Scientist: What is the target, and where does the binder sit on it?

Colleague: It is a PilZ domain-containing protein from Leptospira, possibly just one domain of it. The binder, a nanobody, sits across a patch of beta strands and their adjoining loops. All structures and effects on binding here are computed by a model, not measured.

Scientist: The target sequence is: MMNSEKKILRSIYYPRKFYIELMDPTGVFIGTPSQLIDNRIKLSVDRKLSSVEGDTIHGGIYGVKSRESCTFVGRIVSRSDAFGHSRLLDHSCVLELETEEFLPPGIRMVEESF

The starting nanobody, numbered sequentially rather than by an antibody scheme, is: QVQLQESGGGLVQPGGSLRLSCAASGFTFGAFFMYWVRQAPEKGLEWVSTVSHNGSVTYYADSVKGRFTVSRDNAKNTLYLQMNSLKPEDAAQYYCAKRILDEDGNPHEYRGQGTQVTVSS

Predicted starting complex, target first:
Amino acid sequence: MMNSEKKILRSIYYPRKFYIELMDPTGVFIGTPSQLIDNRIKLSVDRKLSSVEGDTIHGGIYGVKSRESCTFVGRIVSRSDAFGHSRLLDHSCVLELETEEFLPPGIRMVEESF
Amino acid sequence: QVQLQESGGGLVQPGGSLRLSCAASGFTFGAFFMYWVRQAPEKGLEWVSTVSHNGSVTYYADSVKGRFTVSRDNAKNTLYLQMNSLKPEDAAQYYCAKRILDEDGNPHEYRGQGTQVTVSS
Repeated sequence: MMNSEKKILRSIYYPRKFYIELMDPTGVFIGTPSQLIDNRIKLSVDRKLSSVEGDTIHGGIYGVKSRESCTFVGRIVSRSDAFGHSRLLDHSCVLELETEEFLPPGIRMVEESF
Repeated sequence: QVQLQESGGGLVQPGGSLRLSCAASGFTFGAFFMYWVRQAPEKGLEWVSTVSHNGSVTYYADSVKGRFTVSRDNAKNTLYLQMNSLKPEDAAQYYCAKRILDEDGNPHEYRGQGTQVTVSS
């Protein structure tokens, strides 16, 4: 596992292209995507939402430094909750979503492979 | 920069109605979900309602379901909250809100100055 210093440096020096808003009956949640490809989204969310695997969820993908945007309807295909916290893992859960439509070609982000 | 300005609060009797407005600028209003939160004295912020970017999907806290209606007019960059059948427990400072990532990639909630709703006989 990467040490804290490496993780911080990667966070600081990799520009974020997109962020996500999710909406459920308990509010609006900010998501940090790690993968945006075809009809699949992987993201971490800043607090726990009430929606669970199998549920429909509404969201939006927005450019951080651009005006690109897209809204989507998706289904939660997996959810992993975090228990502890640190300032480097500032999130409550990780989600995988399957969207009803393929994402626009300009909204694409692939995890770095190692 | 994101700017939000709430208005329409006031003093009403129990059972009365108010319509809150939130004027928005500094972002493409029609691309984002928007929501209302409230804060009563000596309490934390309470989420009230959320509306999707085009108004088609709405959610409400259980405490306000059936009494409050959230809506938006994207041509006027304005978010609304119609509050009917007001109760003393609805008395609070009401804020419209938008969450975005800041320049450092951290979630941040933007709110206006708020508008006060007071419910008393």

What does F33S in CDR1 do?

Colleague: F33S scores far below the starting design. The binder's Phe33 rests against target Glu21, Leu22, Met23, His58 and Gly59, and its backbone hydrogen-bonds to Glu21. With serine, the model cannot place the nanobody reliably, probably because so small a side chain leaves that space empty. The start remains the working design.

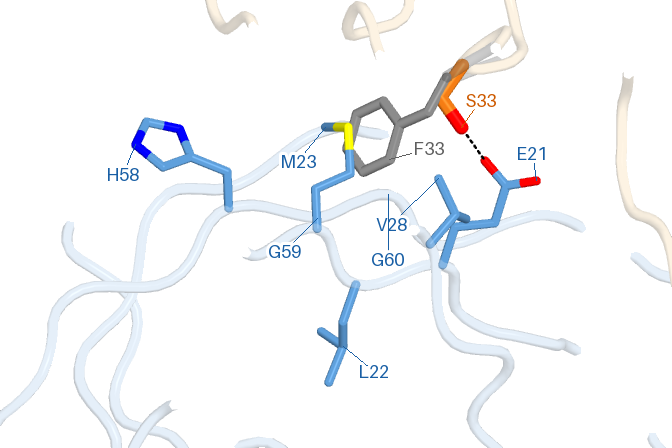
F33S is shown with the old side chain in gray, the new one in orange, and target residues including Glu21, Met23 and His58 in blue. The close-ups each come from a single predicted structure, whose polar contacts are dashed; the text follows the consensus of the predictions, so the two can differ.

Scientist: And its neighbor, with F32H?

Colleague: F32H is more likely to bind, by the model, and becomes the working design. The binder's Phe32 lies against target Tyr62. Histidine keeps that contact and also meets target Glu21, forming a hydrogen bond. A polar ring seems to suit a spot flanked by an aromatic residue and an acid.

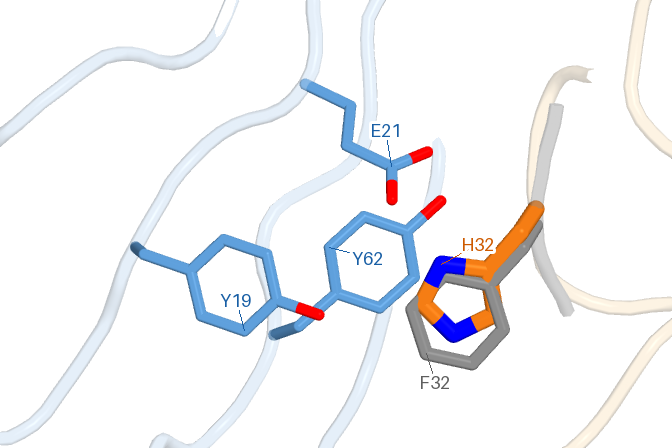
F32H is shown with target Tyr19, Glu21 and Tyr62.

Scientist: What about H32S at the same position?

Colleague: H32S scores far below the working design, so histidine stays. Serine loses the hydrogen bond and only grazes target Glu21 and Tyr62. The binder's Arg99 gains a hydrogen bond to the backbone of target Val28, but that does not compensate. Position 32 apparently needs a ring's reach before polarity helps.

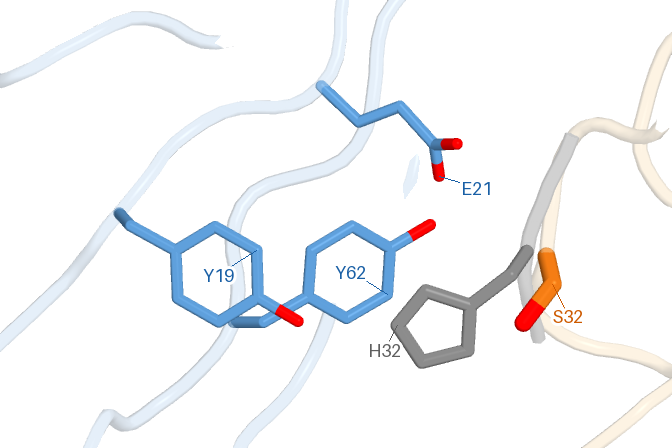
H32S is shown beside target Tyr19, Glu21 and Tyr62.

Scientist: How does V51I in CDR2 fare?

Colleague: V51I scores about level with the working design and is not kept. Valine and isoleucine both just brush target Met23, so the extra carbon appears to add nothing to the interface.

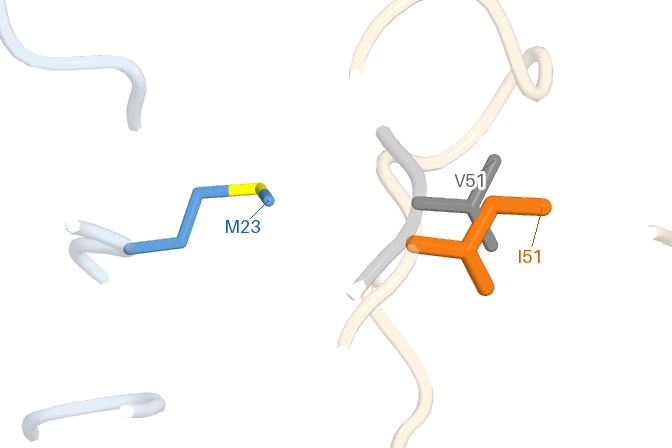
V51I is shown with target Met23.

Scientist: What happens with F33W?

Colleague: By the model, F33W is far less likely to bind. Phenylalanine's fit against target Glu21, Met23 and His58 gives way to a complex with no dependable arrangement. Tryptophan is aromatic too, but its double ring may be too large. Taken with serine, this suggests a space with a narrow size preference.

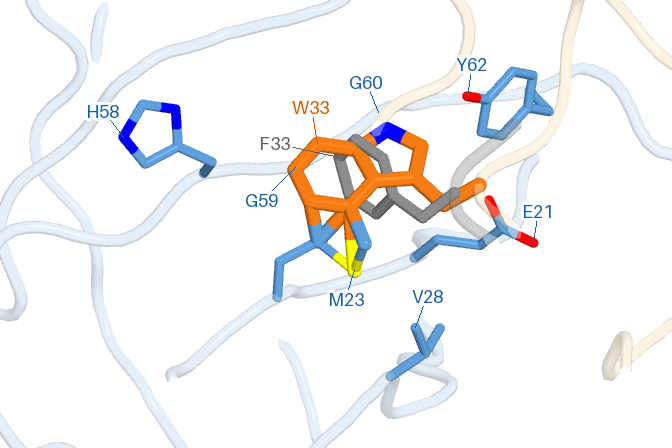
F33W is shown among target residues including Glu21, Met23, His58 and Tyr62.

Scientist: And S52E in CDR2?

Colleague: This candidate scores far below the working design. The binder's Ser52 has only marginal contact with target Met23, and with glutamate the model settles on no convincing placement. A longer, charged side chain may be hard to accommodate beside nonpolar methionine, though there are no reliable new contacts to confirm that.

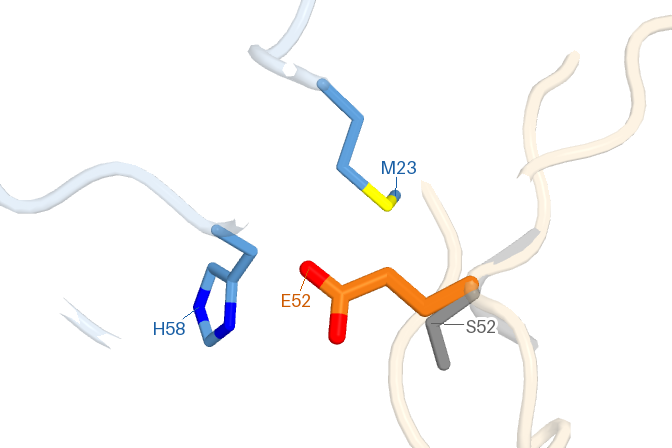
S52E is laid onto the earlier design's pose, with target Met23 and His58.

Scientist: What does T28D in CDR1 change?

Colleague: T28D is about as likely to bind, by the model, so threonine stays. The binder's Thr28 only skims target Arg67 in the working design, and aspartate makes no lasting contact. Opposite charges nearby do not guarantee a salt bridge.

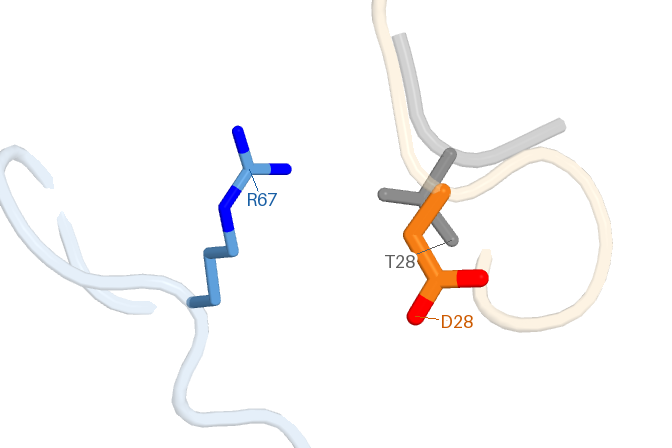
T28D is shown with target Arg67.

Scientist: What about V51W?

Colleague: V51W scores far below the working design. Valine hardly reaches target Met23, yet with tryptophan the nanobody has no trustworthy position on the target. Since isoleucine is tolerated, much greater bulk may disturb the nanobody's own packing around CDR2.

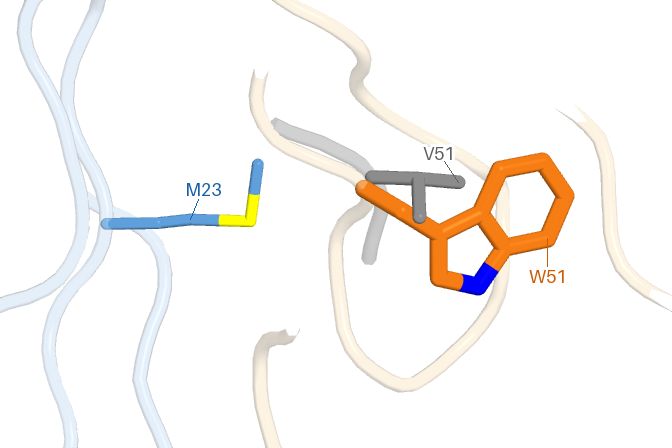
V51W is laid onto the earlier design's pose, beside target Met23.

Scientist: How does Y35E in CDR1 do?

Colleague: Y35E scores above the working design and is carried forward with F32H. The binder's Tyr35 leans on target Val28. Glutamate keeps that contact and adds a hydrogen bond to Val28's backbone, plausibly because a carboxylate is a good acceptor for a strand's free amide. Elsewhere, the binder's His53 gains a hydrogen bond to target Thr71.

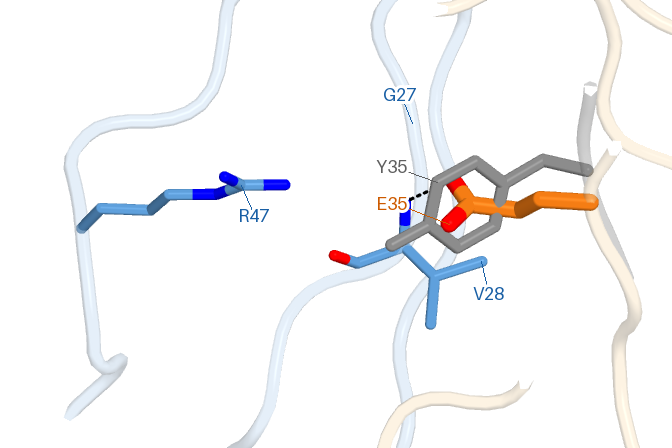
Y35E is shown with target Gly27, Val28 and Arg47.

Scientist: And F33H on that background?

Colleague: The model makes F33H far less likely to bind. Histidine retains the contact with target Met23 but loses those with Glu21, Leu22, His58 and Gly59. A new contact between binder Val57 and Met23 does not make up for them. The polar ring that suits position 32 seems a poor substitute here for phenylalanine's larger, nonpolar one.

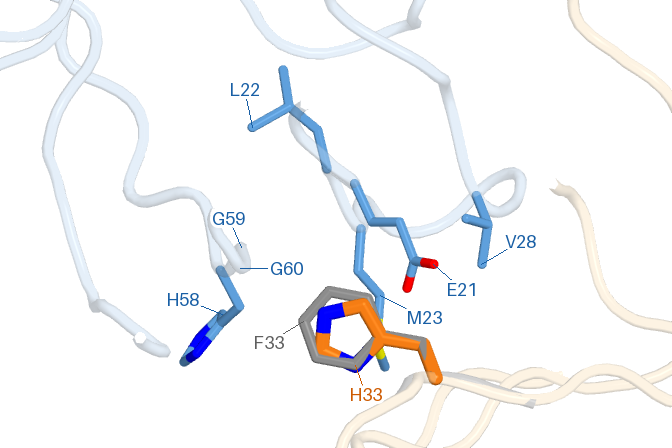
F33H is shown among target residues including Glu21, Leu22, Met23 and His58.

Scientist: What does R99L do in CDR3?

Colleague: R99L scores far below the working design. The binder's Arg99 forms a salt bridge with target Asp46, hydrogen-bonds to the Val28 backbone and lies along Val28 and Ile30. Leucine keeps only the Ile30 contact. The nanobody also moves: its His32 leaves target Glu21, its Glu35 loses the bond to Val28, and its Pro107 leaves Ile30. Arginine's polar links seem to hold the orientation, outweighing any repulsion from nearby target Arg47.

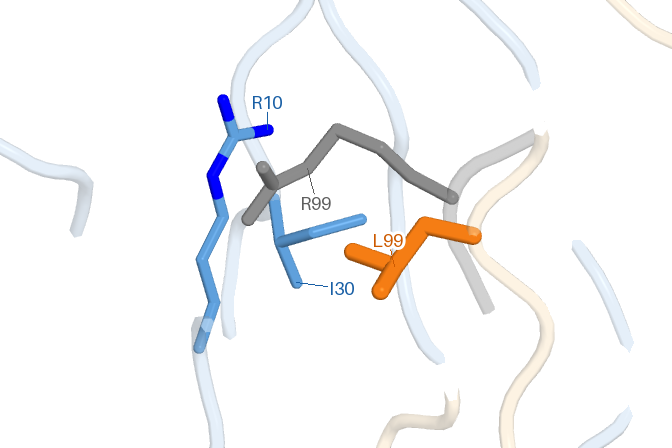
R99L is shown with the old binder laid onto the new pose, near target Arg10 and Ile30.

Scientist: What about S52Y?

Colleague: S52Y is less likely to bind, by the model. The binder's Ser52 now sits against target Met23, and tyrosine reaches His58 as well. Binder Val57 gains contact with Met23, but binder His53 loses its hydrogen bond to target Thr71, and binder Leu101 trades target Ile30 for Val64. The ring may cost more in rearrangement than it adds. As with glutamate, the smaller serine seems the better fit.

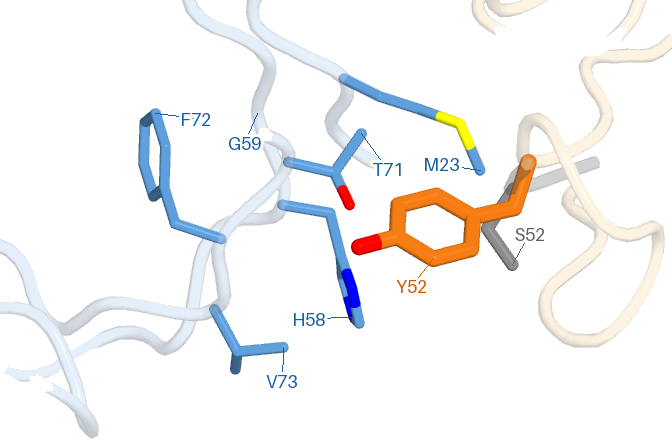
S52Y is shown with target residues including Met23, His58 and Thr71.

Scientist: And V57I, further along CDR2?

Colleague: V57I scores on a par with the working design, which stays unchanged. Valine contacts target His58, and isoleucine adds Met23, while the hydrogen bond from binder His53 to target Thr71 disappears. The gain and loss may cancel.

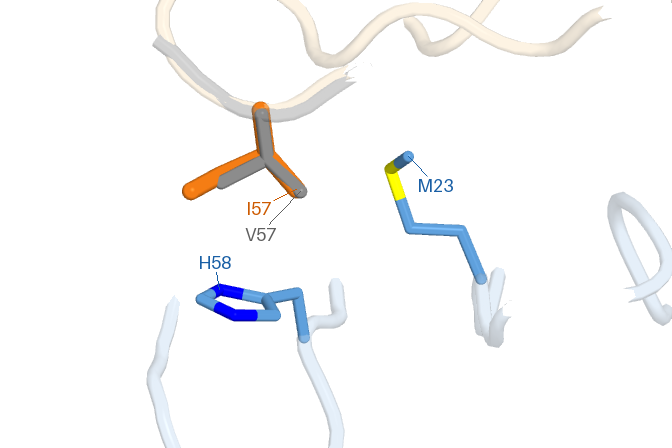
V57I is shown with target Met23 and His58.

Scientist: How does D104Q in CDR3 fare?

Colleague: By the model, D104Q leaves the likelihood of binding about the same, and it is not kept. Aspartate only brushes target Arg10 and Tyr14, and glutamine finds no consistent partner, so the charge here appears to matter little.

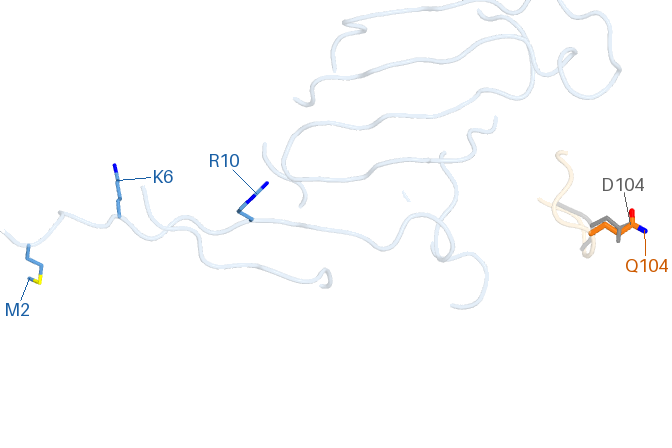
D104Q is shown with target Met2, Lys6 and Arg10.

Scientist: What does V51W do now that Y35E is present?

Colleague: It again scores far below the working design. Both valine and tryptophan only graze target Met23, and binder Val57 even gains contact with that residue. The contacts do not explain the drop, although strain within the nanobody remains possible.

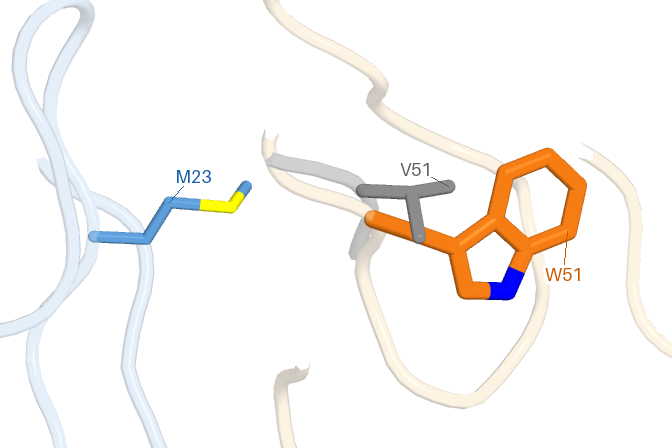
V51W is shown next to target Met23.

Scientist: And I100G in CDR3?

Colleague: I100G is more likely to bind, by the model, and joins the working design. The binder's Ile100 has only glancing contact with target Ile30, and glycine is similarly faint against Tyr19 and Ile30. The larger changes lie elsewhere: binder Lys98 gains a hydrogen bond to target Tyr19, binder Glu35 meets target Gly27, and binder Leu101 exchanges target Ile30 for Val64. Removing a branched side chain may let the loop place its other residues better.

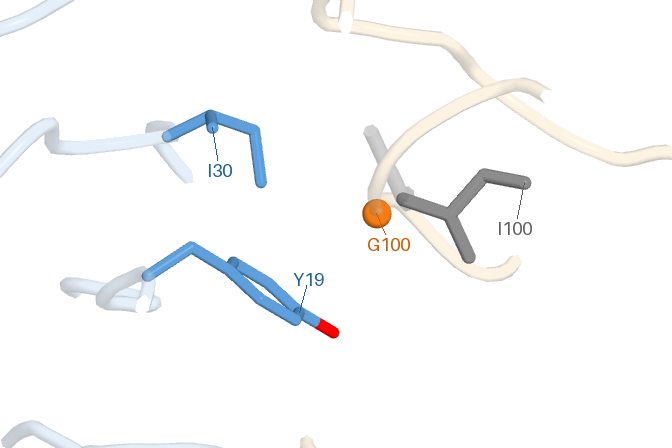
I100G is shown with target Tyr19 and Ile30.

Scientist: What about F27M in CDR1?

Colleague: F27M scores much the same as the working design and is not carried forward. The binder's Phe27 scarcely reaches target Arg67, and methionine holds no contact, so there seems little at stake for the interface.

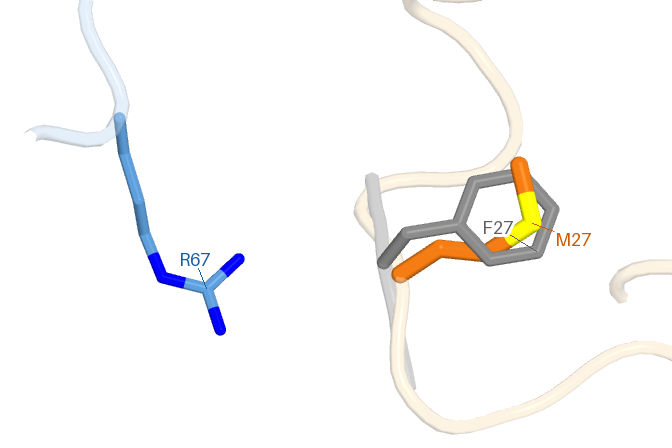
F27M is shown with target Arg67.

Scientist: Which candidate is best overall?

Colleague: F32H/Y35E/I100G, which scores far above the start and has a confidently predicted interface. Its sequence is: QVQLQESGGGLVQPGGSLRLSCAASGFTFGAHFMEWVRQAPEKGLEWVSTVSHNGSVTYYADSVKGRFTVSRDNAKNTLYLQMNSLKPEDAAQYYCAKRGLDEDGNPHEYRGQGTQVTVSS

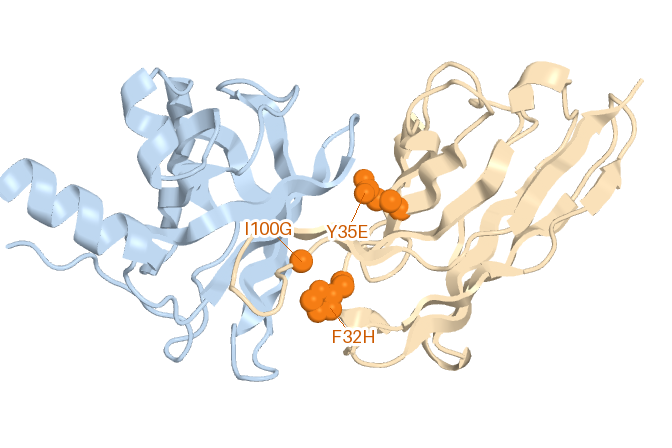
The whole final complex shows the target in pale blue and the binder in pale orange, with the side chains changed by F32H/Y35E/I100G as orange spheres.

Scientist: So what does this target want from a binder?

Colleague: The predictions favor phenylalanine at binder position 33, against the strands around target Met23 and His58, and arginine at 99, linking to target Asp46 and the Val28 backbone. They favor hydrogen-bonding side chains that also preserve contact: histidine at 32 for target Glu21 and Tyr62, and glutamate at 35 for Val28. Glycine is preferred to isoleucine at 100, and with it binder Lys98 bonds to target Tyr19 and forms a salt bridge with Glu21. The binder's Trp47 and Tyr59 cover the loop around target Pro25, though no mutation tests them.

The predictions argue against a smaller, larger or more polar residue at binder position 33, serine at 32, leucine at 99, tryptophan at 51, and glutamate or tyrosine in place of the small Ser52. They are largely indifferent to isoleucine at 51 or 57, and to the mutations tried at the peripheral positions 27, 28 and 104.